# Mutating an antibody Fv against arginine decarboxylase

The target is arginine decarboxylase from Enterobacteriaceae, possibly a single domain of it: MIESLIHSGEPLGLEAGSKAELMAVLAHAGMTRSVIVCNGYKDREYIRLALIGEKMGHKVYLVIEKMSEIAIVLDEAERLNVVPRLGVRARLASQGSG

The starting Fv, numbered sequentially along each chain (H: for heavy, L: for light, with target residues unprefixed): VH: EVQLVESGGGLVQPGGSLRLSCATSGYTFSDYNMHWMRQAPGKGLEWVAGIIPDTGTTSYADSVKGRFTISVDKSKNTLYLQMNSLRAEDTAVYYCARQDFLEDDGAPIGLVVWGQGTLVTVSS VL: DIQMTQSPSSLSASVGDRVTITCRASQDIYDVLNWYQQKPGKAPKLLIYYADNLQSGVPSRFSGSGSGTDYTLTISSLQPEDFATYYCQQHLLKPWTFGAGTKVEIK

Here is the predicted structure of the unmutated complex.
């Protein structure tokens, strides 16, 4: 599943539906800057890992599944000093650090 | 079991300085975000400042930026608010408060644990 | 900054009454809204988080509702211990902001 997204076209897009899948995606992407789409309900540890992926140089999109995830993303983005990428029912937007 | 105890309030002249302390116990200090709130006599609640203890990341209300500094001493499990260039409008009861997280997904929720407050009066 | 407009500023009610307090945000806050109760001389107490979730230990007569910019706290049957001031608060974006409060008094 992860490998098929890498081969599908350009820019390369990878998908994760859990923290464990995201760890695998980040391991496969390695030094290759990639577009990564994070789906599934997300806890703070999954969101933190995604934002670490953004700090590593990937473009990591967090697809919001429930409203509490927005609060987690903003809290963790402030903690990590990173601009988050949010997706799904709205255009993706960057959130600046305060 | 979890306790937050503020101290350091008192009477101070305009332009003066004061340092508030919030001694914490009964929990792992660095696992939670900490905040200072204030409430002027007979008035509503106002958020003053916040800190993420393990990274030192801080944030401030516009009314206190440049005058107040939030900080922590992790070795003492203590939160501080250094207040400089105090003004009459800073007169309030100051509370420290702990922001909790949901167990299931870690979402930040409201301020669940509060201290009893310490009064700061800025008056000539 | 996100302004929180709370109404009414005060109300008088009898034990057993249904009480409704409203809170309007100046922009969508995506349910990132708390309700607090404060009694004189005491620190505030969290009642509701994420608009409609009851905090542990809070009686079931308290409930929250709403979405977007419009939120409501309801007390289904007012009890003597519920006479207090109530505040809404957004914590989506800093600076965090509170409504001005609603004082609930005995009629």
């Amino acid at each position: 599943m992860i490998e098929s997204l890498i081969h599908s076209g350009e820019p390369l897009g990878l998908e994760a539906g859990s923290k464990a899948e995201l760890m695998a995606v980040l391991a496969h992407a390695g030094m290759t800057r990639s577009v990564i789409v994070c789906n599934g309900y997300k806890d703070r540890e999954y969101i933190r890992l995604a934002l670490i992926g953004e700090k590593m140089g990937h473009k990591v999109y967090l697809v919001i599944e429930k409203m509490s995830e927005i609060a987690i993303v903003l809290d963790e983005a402030e903690r990590l000093n990173v601009v988050p990428r949010l997706g799904v029912r709205a255009r993706l937007a960057s959130q600046g650090s305060g | 079991e979890v306790q937050l105890v503020e101290s350091g309030g008192g009477l101070v002249q305009p332009g003066g300085s004061l340092r508030l302390s919030c001694a914490t116990s009964g929990y792992t200090f660095s696992d939670y975000n900490m905040h200072w709130m204030r409430q002027a006599p007979g008035k509503g609640l106002e958020w003053v400042a916040g800190i993420i203890p393990d990274t030192g990341t801080t944030s401030y209300a516009d009314s206190v930026k440049g005058r107040f500094t939030i900080s922590v001493d992790k070795s003492k499990n203590t939160l501080y608010l250094q207040m400089n260039s105090l003004r009459a409008e800073d007169t309030a009861v100051y509370y420290c408060a702990r922001q909790d997280f949901l167990e299931d997904d870690g979402a930040p929720i409201g301020l669940v644990v509060w201290g009893q407050g310490t009064l700061v009066t800025v008056s000539s | 900054d996100i302004q929180m407009t709370q109404s009414p500023s005060s109300l008088s009610a009898s034990v057993g009454d249904r009480v409704t307090i409203t809170c309007r945000a100046s922009q969508d806050i995506y349910d990132v809204l708390n309700w607090y109760q404060q009694k004189p001389g005491k620190a505030p107490k969290l009642l509701i988080y994420y608009a409609d979730n009851l905090q542990s230990g809070v009686p079931s007569r308290f409930s929250g509702s709403g979405s977007g910019t419009d939120y409501t706290l309801t007390i289904s049957s007012l009890q003597p211990e519920d006479f207090a001031t109530y505040y809404c608060q957004q914590h989506l974006l800093k600076p965090w902001t509170f409504g001005a409060g609603t004082k609930v008094e005995i009629k």

All structures and binding outcomes here are computational predictions, and none has been measured.

## H:Ile52 to Asn, L:Leu93 to Pro

H:Ile52 to Asn with L:Leu93 to Pro is a predicted impairment relative to the starting design, our first reference. In CDR-H2, isoleucine rests against the target's Arg79, which the polar asparagine only grazes. In CDR-L3, proline gives up leucine's faint touch on Leu74. Packing also disappears between H:Pro108 and Asp75 and between L:Lys94 and Glu78, so the disturbance seems to spread.

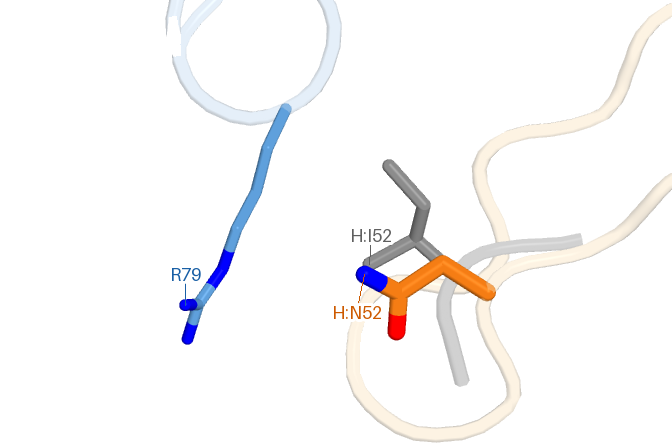
H:Ile52 to Asn beside Arg79, with the old side chain gray, the new one orange and target residues blue. Dashes in these pictures mark polar contacts in a single prediction; the text follows the consensus of the predictions, so the two can differ.

## H:Asn33 to Thr, H:Pro108 to Leu

Changing H:Asn33 to Thr and H:Pro108 to Leu seems, in the prediction, to hurt binding badly. No reliable complex emerges. H:Asn33 in CDR-H1 only brushes Asp75 in the reference, while H:Pro108 in CDR-H3 lies across Ala71, Ile72 and Asp75 on a target helix. Losing that rigid ring may loosen the loop, though the threonine could share the blame.

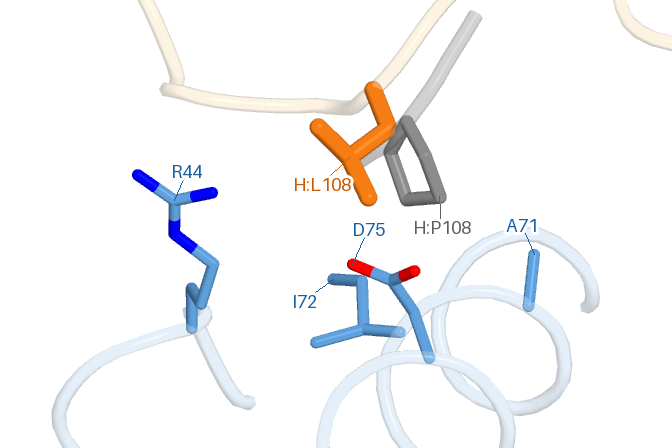
H:Pro108 to Leu overlaid on the reference pose, near Ala71, Ile72 and Asp75.

## H:Asp105 to Pro, H:Pro108 to Gly

For H:Asp105 to Pro with H:Pro108 to Gly, the computed call is strongly unfavorable, and the Fv's placement becomes uncertain. The CDR-H3 aspartate normally forms a salt bridge with Lys66, a hydrogen bond with Ser68 and a backbone hydrogen bond with Arg44, while touching Asp43 and Ile72. Proline has neither its charge nor a backbone NH, and glycine at 108 offers no side chain to pack.

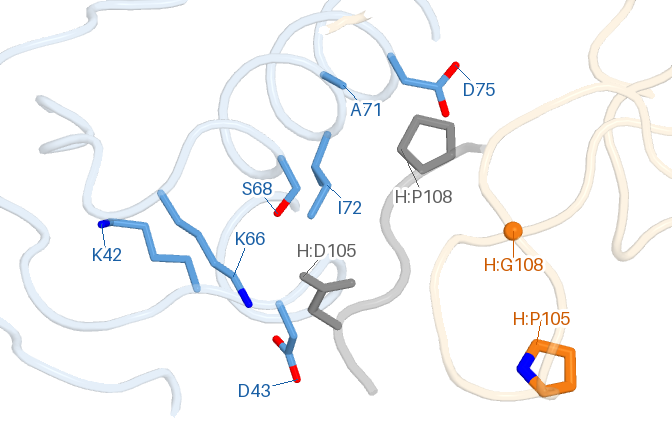
H:Asp105 to Pro and H:Pro108 to Gly overlaid on the reference pose, near Lys66, Ser68 and Ile72.

## L:His91 to Arg

L:His91 to Arg is a probable impairment to modelled binding. This CDR-L3 histidine has no stable contact with the target, and arginine just reaches Ala71. Meanwhile, H:Asp105 loses its hydrogen bond to Ser68, hinting that the longer side chain unsettles CDR-H3 in this design.

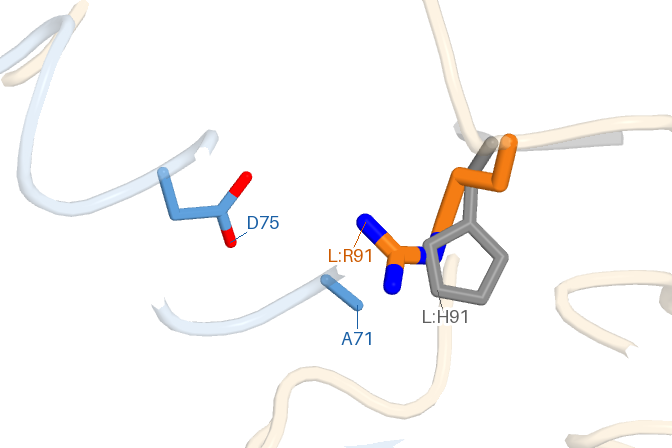
L:His91 to Arg near Ala71 and Asp75.

## H:Thr57 to Ile, H:Asp105 to Trp

Together, H:Thr57 to Ile and H:Asp105 to Trp are expected to hurt binding severely, leaving no dependable binding mode. Isoleucine puts a purely hydrophobic group where the CDR-H2 threonine meets Glu78. Tryptophan puts a bulky, neutral ring where aspartate pairs with Lys66. Either could be a poor match for its charged neighbor.

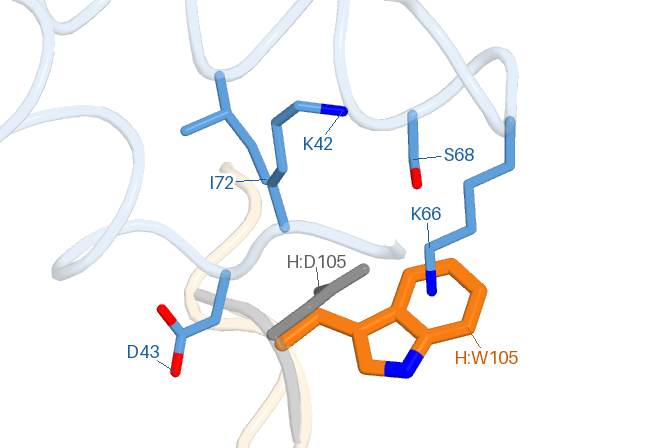
H:Asp105 to Trp overlaid on the reference pose, near Asp43, Lys66 and Ser68.

## H:Thr57 to Ser, H:Asp105 to Ser, H:Pro108 to Ile

The predicted call on H:Thr57 to Ser, H:Asp105 to Ser and H:Pro108 to Ile is strongly unfavorable. The complex is again too uncertain to read. Serine at 57 has less surface to offer Glu78, serine at 105 cannot form a salt bridge, and isoleucine lacks proline's backbone restraint.

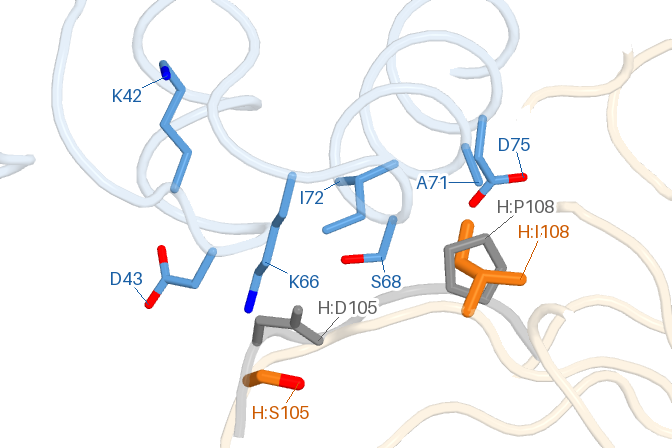
H:Asp105 to Ser and H:Pro108 to Ile overlaid on the reference pose, near Lys66, Ile72 and Asp75.

## L:Asp31 to Gln, L:Tyr50 to Trp

L:Asp31 to Gln plus L:Tyr50 to Trp is a large predicted impairment, with no trustworthy docking. In the reference, the CDR-L1 aspartate touches Met67 and the CDR-L2 tyrosine covers Ser68 and Ala71. Both replacements are larger, so they may crowd this end of the helix.

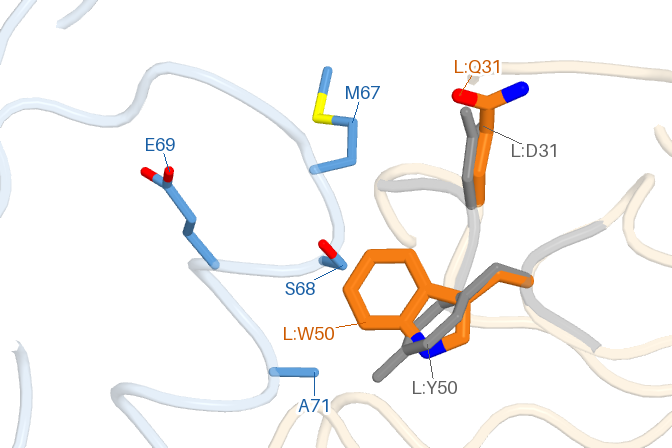
L:Tyr50 to Trp and L:Asp31 to Gln overlaid on the reference pose, near Met67, Ser68 and Ala71.

## H:Ala107 to Leu, H:Pro108 to Ile, L:Tyr50 to Lys

Combining H:Ala107 to Leu, H:Pro108 to Ile and L:Tyr50 to Lys appears to hurt computed binding heavily. The Fv finds no convincing position. The compact alanine and proline of CDR-H3 sit against Ile72, where bigger side chains may not fit. Lysine also swaps the flat ring over Ser68 and Ala71 for a flexible, charged chain.

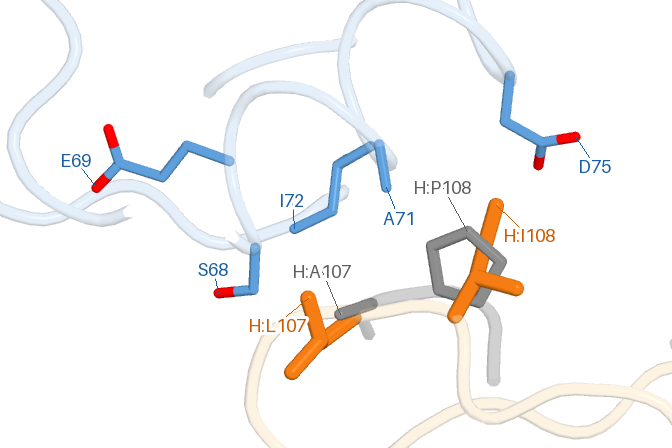
H:Ala107 to Leu and H:Pro108 to Ile overlaid on the reference pose, near Ala71, Ile72 and Asp75.

## L:Val32 to Ile

For L:Val32 to Ile, the predicted call is favorable. Valine in CDR-L1 contacts Ala71, and isoleucine keeps that contact while extending to Ile70. One extra carbon apparently fills out the fit against this hydrophobic patch. Elsewhere, H:Ile52 gains contact with Glu78. This design becomes the reference.

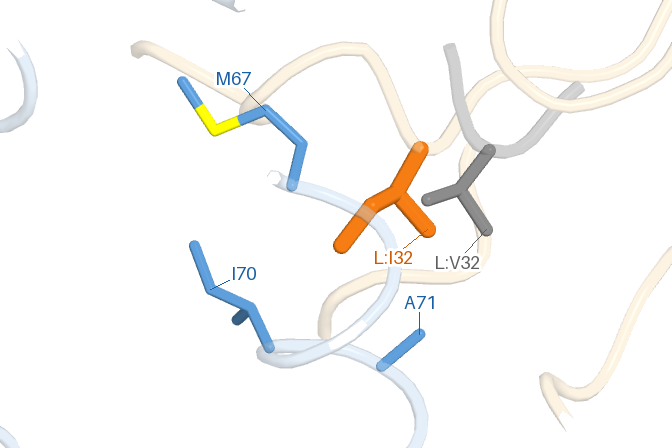
L:Val32 to Ile beside Met67, Ile70 and Ala71.

## H:Thr55 to Val, H:Phe101 to Leu, H:Asp105 to Tyr

H:Thr55 to Val, H:Phe101 to Leu and H:Asp105 to Tyr add up to a predicted impairment. Valine in CDR-H2 sits closer to Arg79, but leucine in CDR-H3 hardly reaches Arg44, which phenylalanine leans on. Tyrosine lies against Tyr41 and Lys66, giving up the salt bridge and the hydrogen bonds to Arg44 and Ser68. The new packing probably cannot repay those losses.

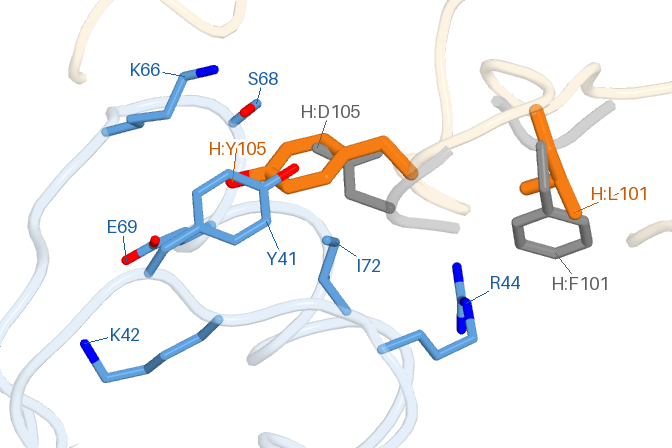
H:Asp105 to Tyr and H:Phe101 to Leu near Tyr41, Arg44 and Lys66.

## H:Asn33 to Leu, L:Lys94 to Ser

Mutating H:Asn33 to Leu and L:Lys94 to Ser is expected to hurt binding greatly, and the modelled complex is unreliable. In the current reference, the asparagine hydrogen bonds to Asp75 and the CDR-L3 lysine forms a salt bridge with Glu78. Neither replacement can reproduce its predecessor's interaction, which likely leaves this acidic patch poorly partnered.

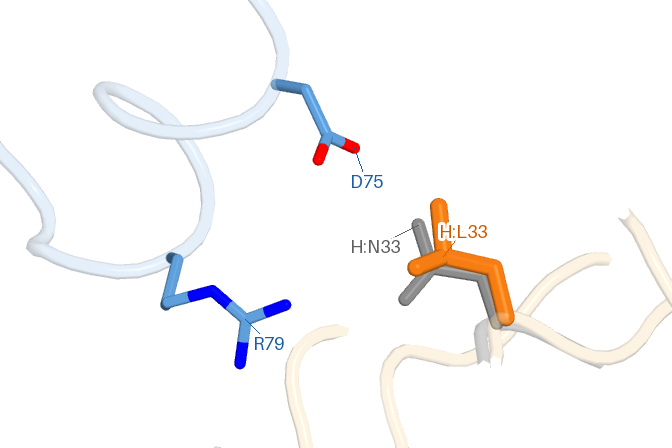
H:Asn33 to Leu overlaid on the reference pose, near Asp75 and Arg79.

## L:Tyr30 to Phe, L:Ile32 to Val

The computed verdict on L:Tyr30 to Phe with L:Ile32 to Val is unfavorable. Phenylalanine in CDR-L1 preserves tyrosine's contacts with Met67 and Ile70. Valine, however, no longer reaches Ile70, and H:Ile52 lets go of Glu78. This reverses the earlier gain at position 32, the likelier cause, although the missing hydroxyl is not tested alone.

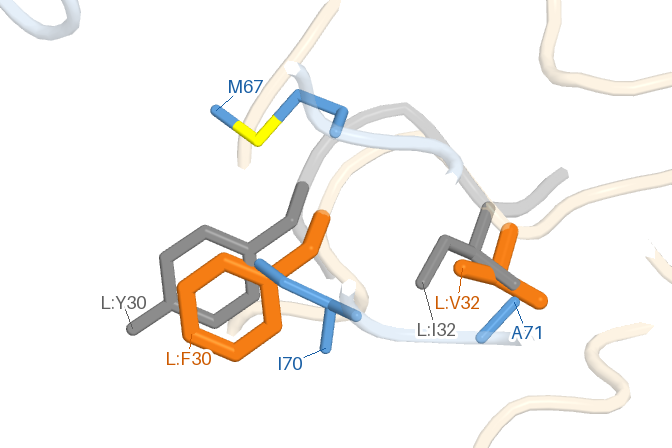
L:Tyr30 to Phe and L:Ile32 to Val beside Met67, Ile70 and Ala71.

## H:Asn33 to Lys, H:Thr57 to Arg, L:Tyr50 to Phe

H:Asn33 to Lys, H:Thr57 to Arg and L:Tyr50 to Phe together give a predicted improvement. Where asparagine only hydrogen bonds to Asp75, lysine lies along that residue, bonds to its backbone and forms salt bridges with both Asp75 and Glu78. H:Gln99 also gains a hydrogen bond to Asp75.

Arginine at 57 moves from Glu78 to Asn81 in a target loop, and phenylalanine keeps tyrosine's contacts with Ser68 and Ala71. Charge pairing is an attractive explanation, but no mutation is isolated here. All three carry forward into the new reference.

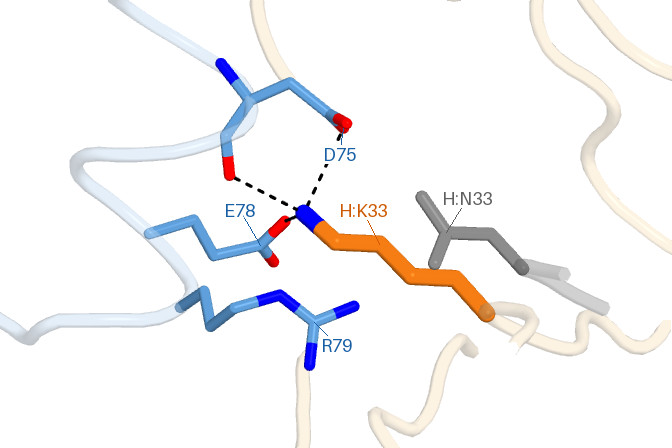
H:Asn33 to Lys near Asp75, Glu78 and Arg79.

## H:Lys33 to Asn, L:Lys94 to Val

H:Lys33 to Asn with L:Lys94 to Val seems to damage predicted binding severely, with no well-defined complex. Both lysines that pair with the acidic patch are gone. Earlier references dock with asparagine at 33, so the loss of L:Lys94, or of both charges together, may be decisive.

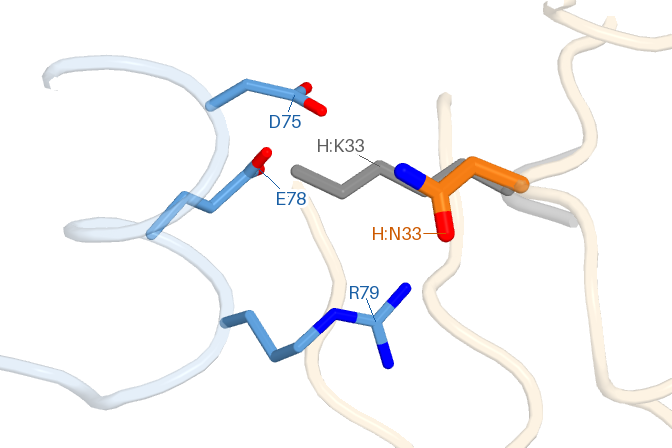
H:Lys33 to Asn overlaid on the reference pose, near Asp75 and Glu78.

## H:Ile52 to Val

For H:Ile52 to Val, the computed call is neutral. The shorter side chain keeps Arg79 but loses Glu78, while H:Thr55 settles against Arg79, perhaps compensating. The reference keeps its isoleucine.

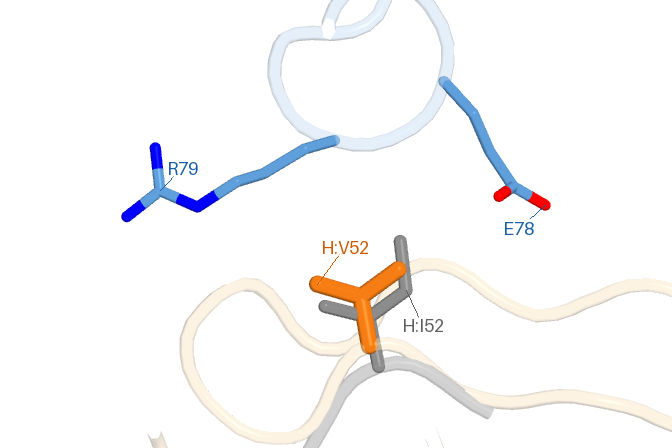
H:Ile52 to Val beside Glu78 and Arg79.

## H:Lys33 to Arg, H:Arg57 to Lys, H:Pro108 to Ile

H:Lys33 to Arg, H:Arg57 to Lys and H:Pro108 to Ile produce a large predicted impairment. Arginine at 33 reproduces lysine's interactions with Asp75 and Glu78, and lysine at 57 trades Asn81 for Glu78. Isoleucine at 108 retains Asp75 but loses Ala71 and Ile72. The Fv shifts, and H:Ala107 also leaves Ile72. The proline's removal is the leading suspect, since the lost helix packing centers on it.

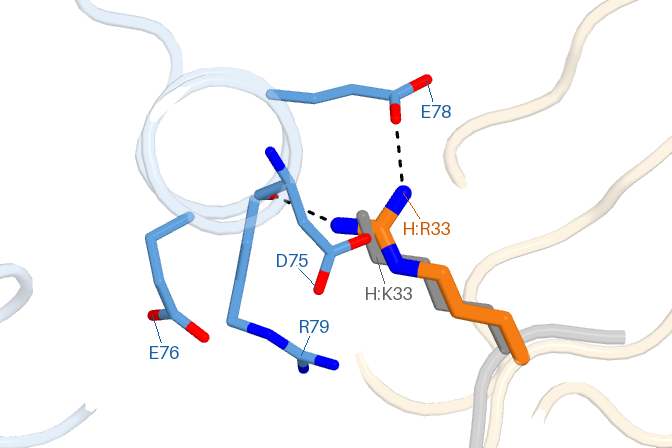
H:Lys33 to Arg near Asp75, Glu78 and Arg79.

## H:Thr55 to Pro, L:Tyr30 to Arg, L:Ile32 to Val

The set of H:Thr55 to Pro, L:Tyr30 to Arg and L:Ile32 to Val is expected to hurt binding sharply. Arginine still contacts Met67 and Ile70, but valine holds neither Ile70 nor Ala71. Proline, like threonine, only skims Arg79, yet it may reshape CDR-H2: H:Asp54 exchanges its salt bridge with Arg79 for a backbone hydrogen bond, and H:Arg57 leaves Asn81. H:Lys33 also loses its bond to the Asp75 backbone.

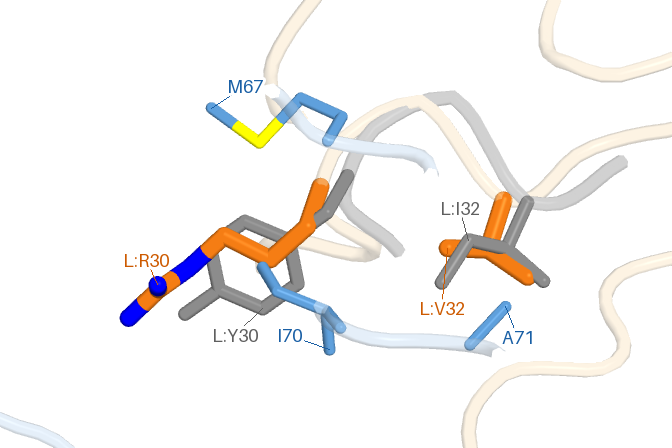
L:Tyr30 to Arg and L:Ile32 to Val beside Met67, Ile70 and Ala71.

## H:Ile52 to Val, L:His91 to Arg

For H:Ile52 to Val with L:His91 to Arg, the predicted call is favorable, and both are kept. Valine again holds Arg79 and releases Glu78, and neither residue at 91 makes lasting contact with the target. Valine alone is neutral on this reference, which points to the arginine or the combination. Because the same arginine impairs the starting design's predicted binding, its effect seems to depend on context. The contacts do not explain the gain.

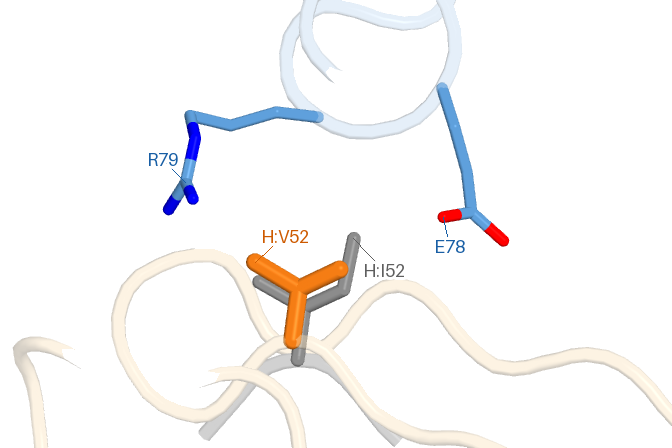
H:Ile52 to Val next to Glu78 and Arg79.

## The resulting design

This last reference is the best overall, with a confidently modelled interface and predicted binding far better than the start. It carries H:Lys33, H:Val52, H:Arg57, L:Ile32, L:Phe50 and L:Arg91.

Its sequence: VH: EVQLVESGGGLVQPGGSLRLSCATSGYTFSDYKMHWMRQAPGKGLEWVAGIVPDTGRTSYADSVKGRFTISVDKSKNTLYLQMNSLRAEDTAVYYCARQDFLEDDGAPIGLVVWGQGTLVTVSS VL: DIQMTQSPSSLSASVGDRVTITCRASQDIYDILNWYQQKPGKAPKLLIYFADNLQSGVPSRFSGSGSGTDYTLTISSLQPEDFATYYCQQRLLKPWTFGAGTKVEIK

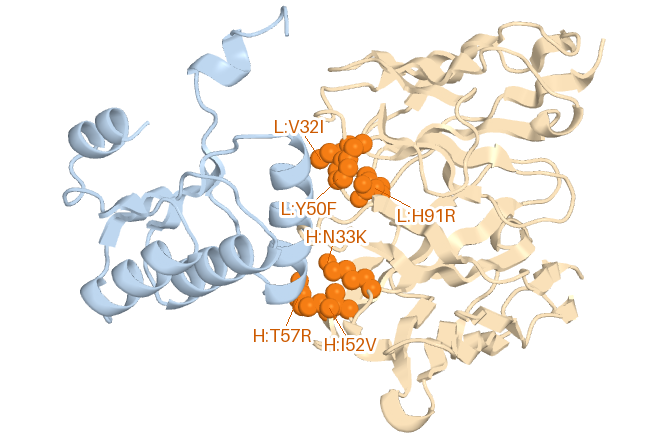
The final complex, with the target pale blue, the binder pale orange and side chains that differ from the start as orange spheres.

## What the predictions favor

The predictions favor a binder that follows the helix from Met67 to Arg79, matching nonpolar packing to one end and charge to the other. At the nonpolar end, L:Tyr30 covers Met67 and Ile70, an aromatic ring at L:50 covers Ser68 and Ala71, and L:Leu92 meets Leu74. Isoleucine is preferred to valine at L:32, the only gain from a lone mutation.

At the charged end, they favor lysines at H:33 and L:94 facing Asp75 and Glu78, supported by H:Gln99. Arg79 takes a salt bridge from H:Asp54 and a branched hydrophobic side chain at H:52, while H:Arg57 reaches far enough to hydrogen bond with Asn81.

CDR-H3 is best left intact, with H:Phe101 against Arg44, the negative H:Asp105 paired with Lys66, and the compact H:Ala107 and H:Pro108 against the helix. Every design that replaces H:Asp105, H:Pro108 or L:Lys94 is predicted to bind worse, though always alongside other mutations. The predictions argue against removing those charges or that proline, and against adding bulk where the fit is already close.